The target is a bacterial antibiotic biosynthesis monooxygenase, or possibly one domain of it.

Target sequence: MIVVVFRNRLREGIEKAYKDEAQAMSVIAREMPGYISHKSFTADDGERVTIVEYESEAAVRAWARDPRHVAAKRLGRKEFYSEYKVQICSLTREGRFARE

Starting minibinder, 94 residues: SASELMKDLTPEQKAFVEEAAAKTIKALKGDVKKKGVIAQKKLKKHIEQYAKEAKAKFGGGKLSDKTLELIEDAIDYLVVEALEELQSKLAANQ

The site is mostly helical, running from target Ala64 to Lys78, with Tyr84 and Val86 on a nearby strand. It mixes basic side chains (Arg65, Lys73, Arg74, Arg77, Lys78) with nonpolar ones (Pro67, Val70, Ala71). The starting binder meets it mainly through helix 3, joined by helix 2 and the N-terminal loop. All structures and outcomes here are predictions, with no affinity measurements behind them.

Problem: In binder helix 3, Glu72 forms a salt bridge with target Arg74, Tyr77 rests against target Arg65 and Val70, and Glu84 grazes target Tyr84 and Val86. What does E72K+Y77L+E84Y do?

Solution: Predicted binding is greatly reduced, and the variant cannot be placed reliably on the target. A lysine facing Arg74 may be repelled, and leucine may cover less surface than the tyrosine ring, but the effects of the substitutions cannot be separated. The starting design stays.

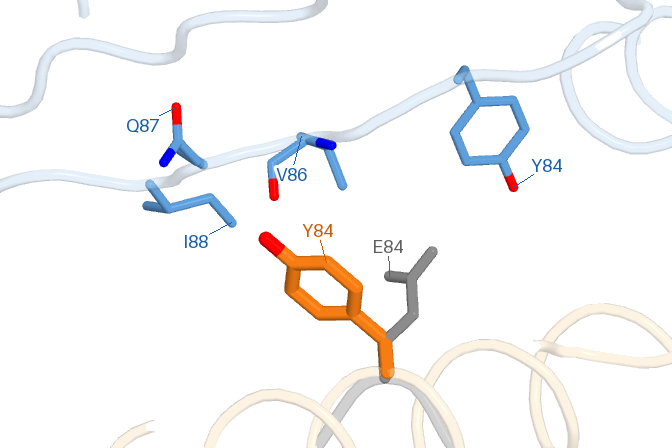
E84Y near target Tyr84 and Val86, with the variant laid onto the starting design's pose; in close-ups the old side chain is gray, the new one orange and target residues blue. Dashes in these pictures mark polar contacts in a single prediction; some don't hold up in repeat predictions, and the text doesn't count them.

Problem: Lys44, in binder helix 2, has no lasting contact with the target. What follows from reversing its charge with K44E?

Solution: The variant is expected to be a stronger binder. Glu44 forms a salt bridge with target Arg74 and lies against Lys78. Binder Gln40 also gains a hydrogen bond to target Arg77, while binder Val80 loses its contact there. An acid probably suits this basic patch better than a lysine does. K44E is carried forward.

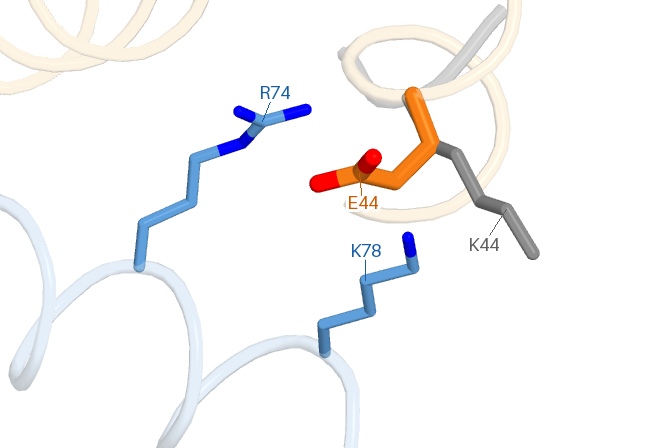
K44E with target Arg74 and Lys78.

Problem: Binder Gln40, in helix 2, now lies against target Arg77 and hydrogen-bonds to it. How does Q40D compare?

Solution: It is predicted to weaken binding and is set aside. Asp40 makes no stable target contact. Although its charge complements arginine, aspartate is a carbon shorter than glutamine and probably cannot reach Arg77.

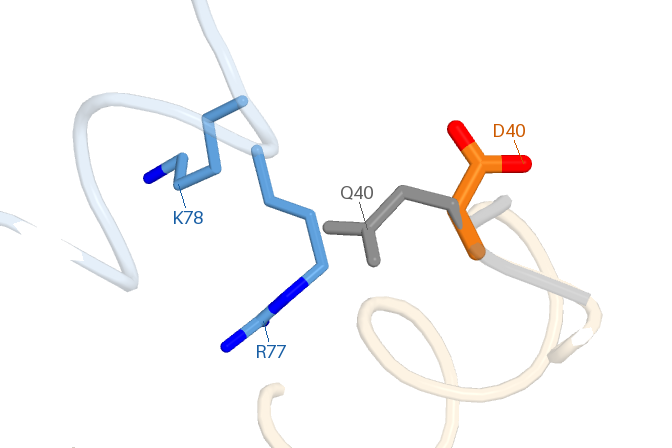
Q40D with target Arg77 and Lys78.

Problem: Asp73, in binder helix 3, touches target Ala71 and forms a salt bridge with Arg74. What is the effect of D73R?

Solution: The substitution is expected to reduce affinity sharply, so Asp73 stays. The new arginine still touches Ala71, but the salt bridge is gone. So are binder Glu72's bridge to Arg74 and the backbone hydrogen bond from binder Ser1 to target Arg65. A positive charge beside Arg74 likely unsettles the surrounding interface.

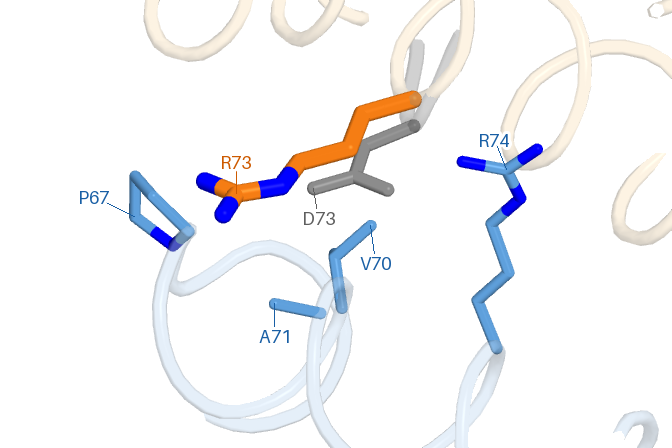
D73R with target Pro67, Val70, Ala71 and Arg74.

Problem: Binder Glu72 both leans on target Arg74 and pairs with its charge. What happens with E72H?

Solution: This variant is expected to be a weaker binder than the best design so far. His72 stays against Arg74 but forms no salt bridge. Histidine is mostly uncharged at neutral pH, which suggests that contact alone cannot replace the acid.

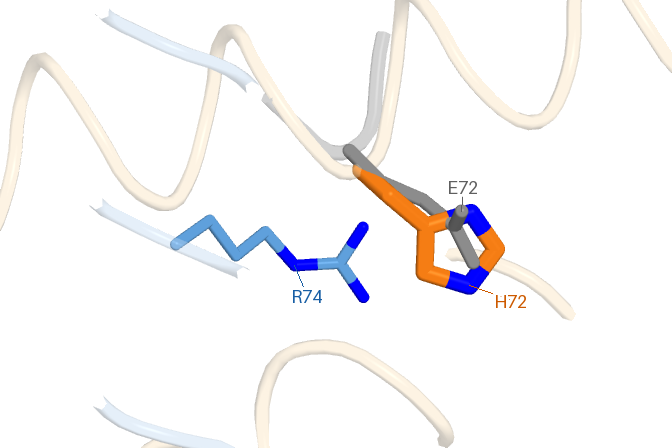
E72H beside target Arg74.

Problem: Binder Glu84 only brushes the target strand at Tyr84 and Val86. How does the hydrophobic replacement E84L fare?

Solution: It is expected to hurt, and is not kept. Leu84 finds no consistent partner on the target. Elsewhere, binder Val80 regains contact with target Arg77 while binder Gln40 loses its hydrogen bond to that residue. Removing a negative charge may lessen the general attraction to this basic site.

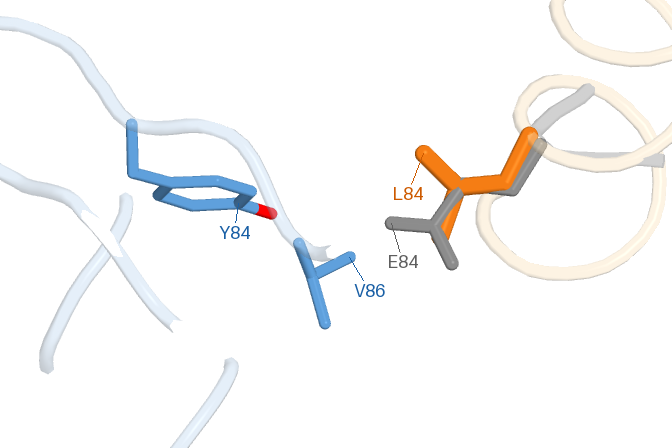
E84L with target Tyr84 and Val86.

Problem: E84T puts a small polar side chain in place of the same glutamate at the edge of the target strand. What does that do?

Solution: Predicted binding is reduced, so Glu84 remains. Thr84 does not engage the target, and no other contact changes. The contacts explain little here, though lost charge or threonine's poor fit to helices could contribute.

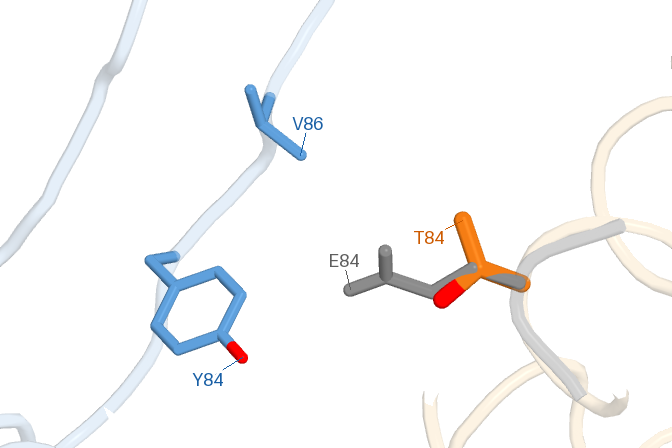
E84T with target Tyr84 and Val86.

Problem: Q40R replaces the binder glutamine that hydrogen-bonds to target Arg77 with a longer, positive side chain. How does the design respond?

Solution: The variant is expected to be a much weaker binder and is dropped. Arg40 lies against Arg77 and hydrogen-bonds to the backbone of target Lys78, but it also comes close to target Arg11. Binder Val80 gains contact with Arg77, and binder Ser1 loses its bond to target Arg65. Repulsion between like charges probably outweighs the new contacts.

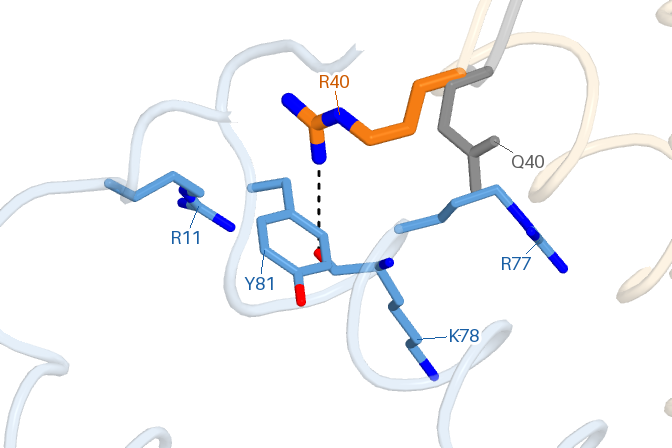
Q40R with target Arg11, Arg77, Lys78 and Tyr81.

Problem: In the best design so far, binder Tyr77 covers target Arg65 and Val70 and hydrogen-bonds to Arg65. What comes of Y77V?

Solution: It is predicted to weaken binding greatly, and Tyr77 is retained. Val77 reaches only Val70. Binder Glu81 picks up a salt bridge with Arg65, and binder Asp73 shifts from target Ala71 to Val70. These adjustments apparently cannot make up for the broad ring and its hydroxyl.

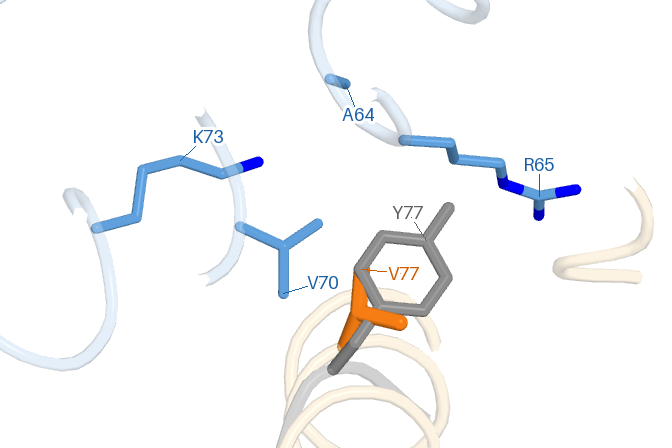
Y77V with target Ala64, Arg65, Val70 and Lys73.

Problem: E72Y places an aromatic ring where binder Glu72 forms its salt bridge with target Arg74. What is the result?

Solution: It is expected to reduce affinity, and Glu72 stays. Tyr72 sits against Arg74 without the charge pairing. Aromatic rings can interact well with arginine, but as with histidine, the likely lesson is that this position prefers a negative charge.

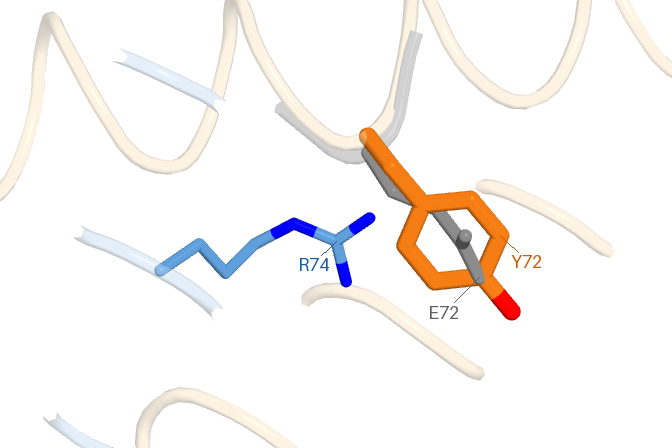
E72Y beside target Arg74.

Problem: Met6, in the binder's N-terminal loop, makes no regular contact with the target. Does trimming it with M6A matter?

Solution: Predicted binding is essentially unchanged, and the substitution is not adopted. Ala6 does not engage the target either. Binder Ser1 loses its backbone hydrogen bond to target Arg65, which suggests that this bond contributes little.

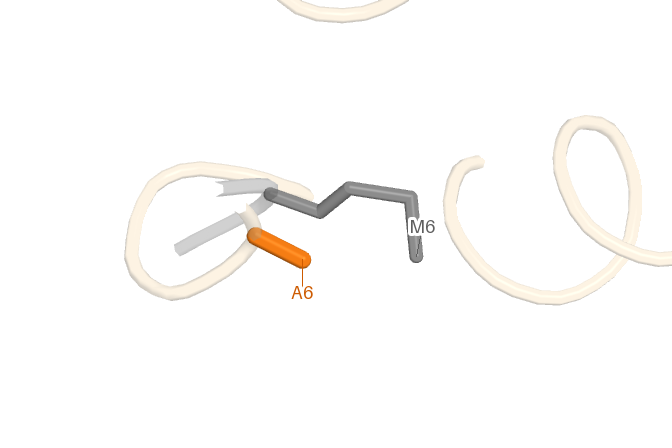
M6A, with no target residue close enough to be drawn.

Problem: Ile47, in binder helix 2, skims target Arg74. Binder Glu72 and Asp73 form salt bridges with that arginine, and Asp73 also touches target Ala71. What does I47E+E72Y+D73F do?

Solution: The combination is expected to hurt considerably and is discarded. Glu47 forms salt bridges with target Arg74 and Lys78, Phe73 rests on Ala71 and Arg74, and Tyr72 hardly reaches Arg74. The hydrogen bonds from binder Ser1 and Gln40 disappear. A new acid on helix 2 seems unable to replace those removed from helix 3, though individual effects are unresolved.

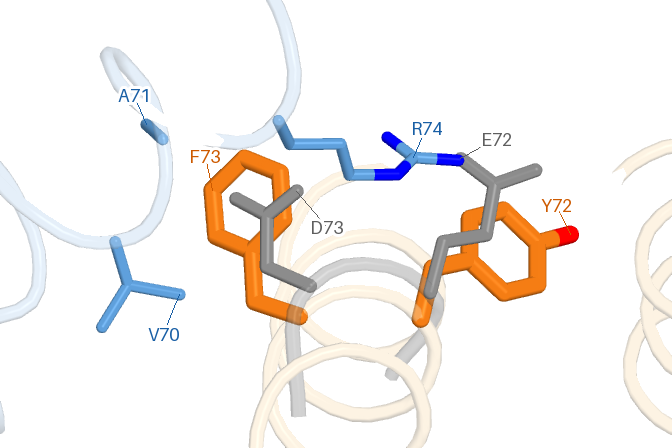
E72Y+D73F with target Val70, Ala71 and Arg74.

Problem: I47V shortens binder Ile47, which has only a glancing contact with target Arg74. How does this variant compare?

Solution: It is predicted to strengthen binding, and I47V joins K44E in the best design so far. Val47 has the same marginal contact with Arg74, so the contacts do not explain the gain.

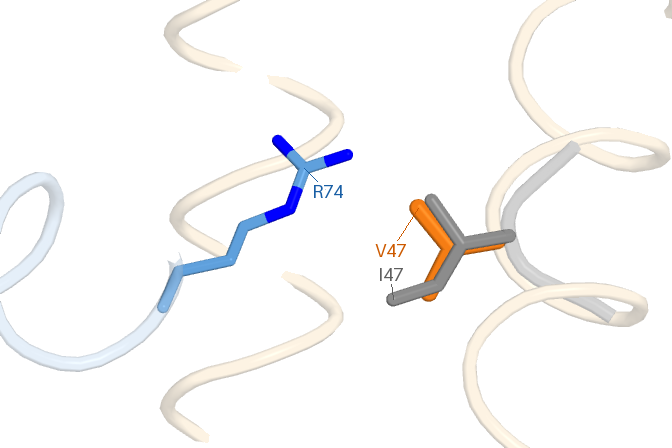
I47V near target Arg74.

Problem: Binder Glu4 grazes target Pro67, and binder Gln40 hydrogen-bonds to target Arg77. Asp76, in binder helix 3, lies against target Arg74 and forms a salt bridge with Arg77. What happens with E4K+Q40D+D76Y?

Solution: Predicted binding is sharply reduced, and none of these is kept. Lys4 has no stable contact, Asp40 pairs with target Arg11, and Tyr76 lies against Arg74 and Arg77, hydrogen-bonding to the latter. Binder Glu44 leaves target Lys78 and regains a salt bridge with Arg74, while binder Glu84 gains a hydrogen bond to target Tyr84. Losing the salt bridge to Arg77 may be costly, but Q40D was already unfavorable alone, so D76Y cannot take all the blame.

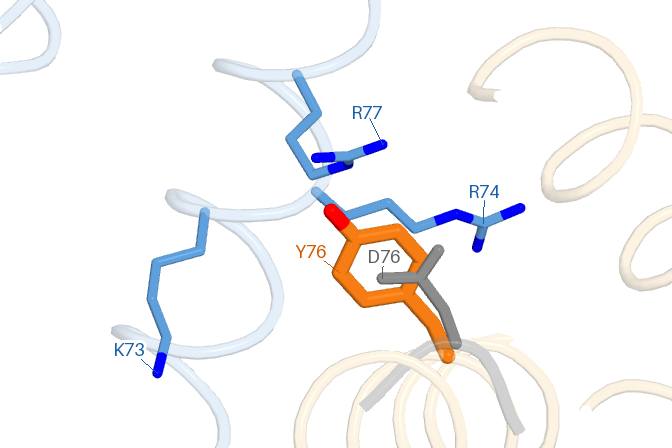
D76Y with target Lys73, Arg74 and Arg77.

Problem: With Val47 in place, binder Glu84 still only brushes target Tyr84 and Val86. What does E84L do in this background?

Solution: The variant is expected to be a far weaker binder, so Glu84 stays. Leu84 again makes no lasting contact. Loss of negative charge would fit every replacement tried here, although the contacts do not account for the size of this drop.

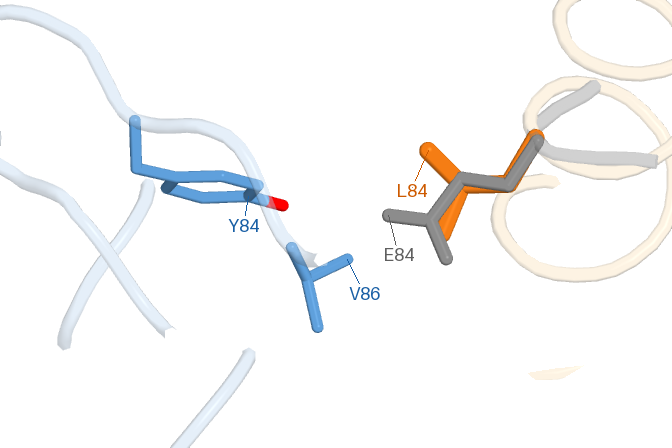
E84L in the Val47 design, with target Tyr84 and Val86.

Problem: Binder Lys7 in the N-terminal loop, Glu18 in helix 1 and His46 in helix 2 all lack regular target contacts. What is the effect of K7W+E18D+H46F?

Solution: The combination is expected to enhance affinity and is carried forward. Trp7 lies on target Pro67 and Val70 and hydrogen-bonds to the backbone of Arg65. In the binder loop, Leu5 moves from Pro67 and Val70 to Arg65, Glu4 gains a salt bridge with that arginine, and Ser1 loses its bond to it. Asp18 and Phe46 do not engage the target. Tryptophan is a plausible source of the gain, since it offers a broad nonpolar face and a hydrogen-bond donor, but no variant isolates it.

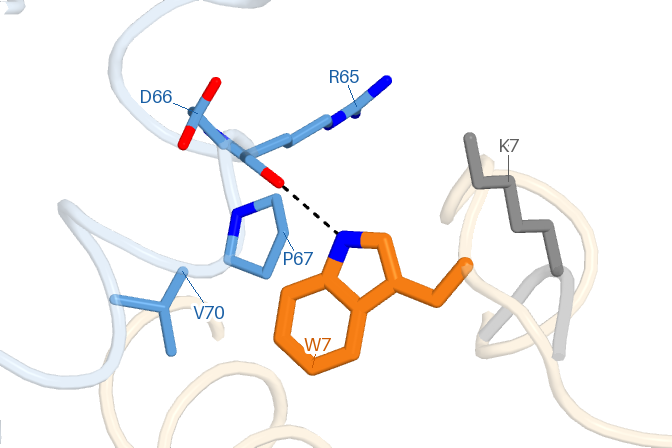
K7W with target Arg65, Asp66, Pro67 and Val70.

The best design overall carries K7W+E18D+K44E+H46F+I47V. It is expected to be a much stronger binder than the starting design, and its interface is modelled with confidence.

Final sequence: SASELMWDLTPEQKAFVDEAAAKTIKALKGDVKKKGVIAQKKLEKFVEQYAKEAKAKFGGGKLSDKTLELIEDAIDYLVVEALEELQSKLAANQ

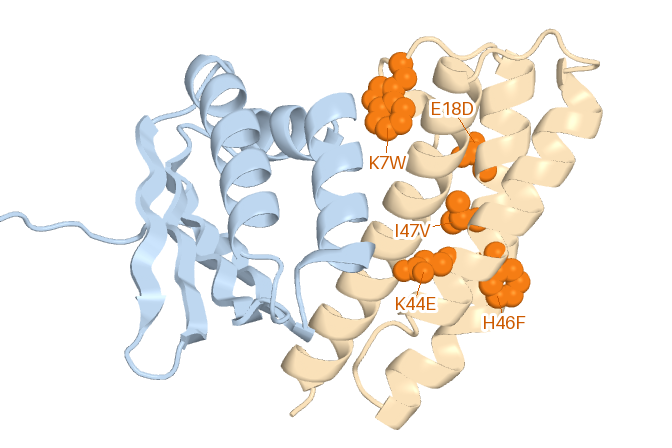
The whole final complex, with the target pale blue, the binder pale orange and side chains that differ from the start as orange spheres.

The predictions favor an acidic binder face against target Arg74, Arg77 and Lys78. Binder Glu72 and Asp73 pair with Arg74, Asp76 pairs with Arg77, and Glu44 lies against Lys78. At binder position 40, glutamine appears to have the reach and polarity to hydrogen-bond to Arg77, which binder Val80 also touches. Glutamate is preferred at binder position 84 and valine at 47, although both make little contact.

Around target Arg65, Pro67 and Val70, the predictions favor large aromatic side chains that can also hydrogen-bond: binder Tyr77 and, less certainly, Trp7, accompanied by Leu5 and Glu4. They argue against positive charge at binder positions 40, 44 and 73, shorter side chains at 40 and 77, and trading the acids at 72 and 84 for neutral residues.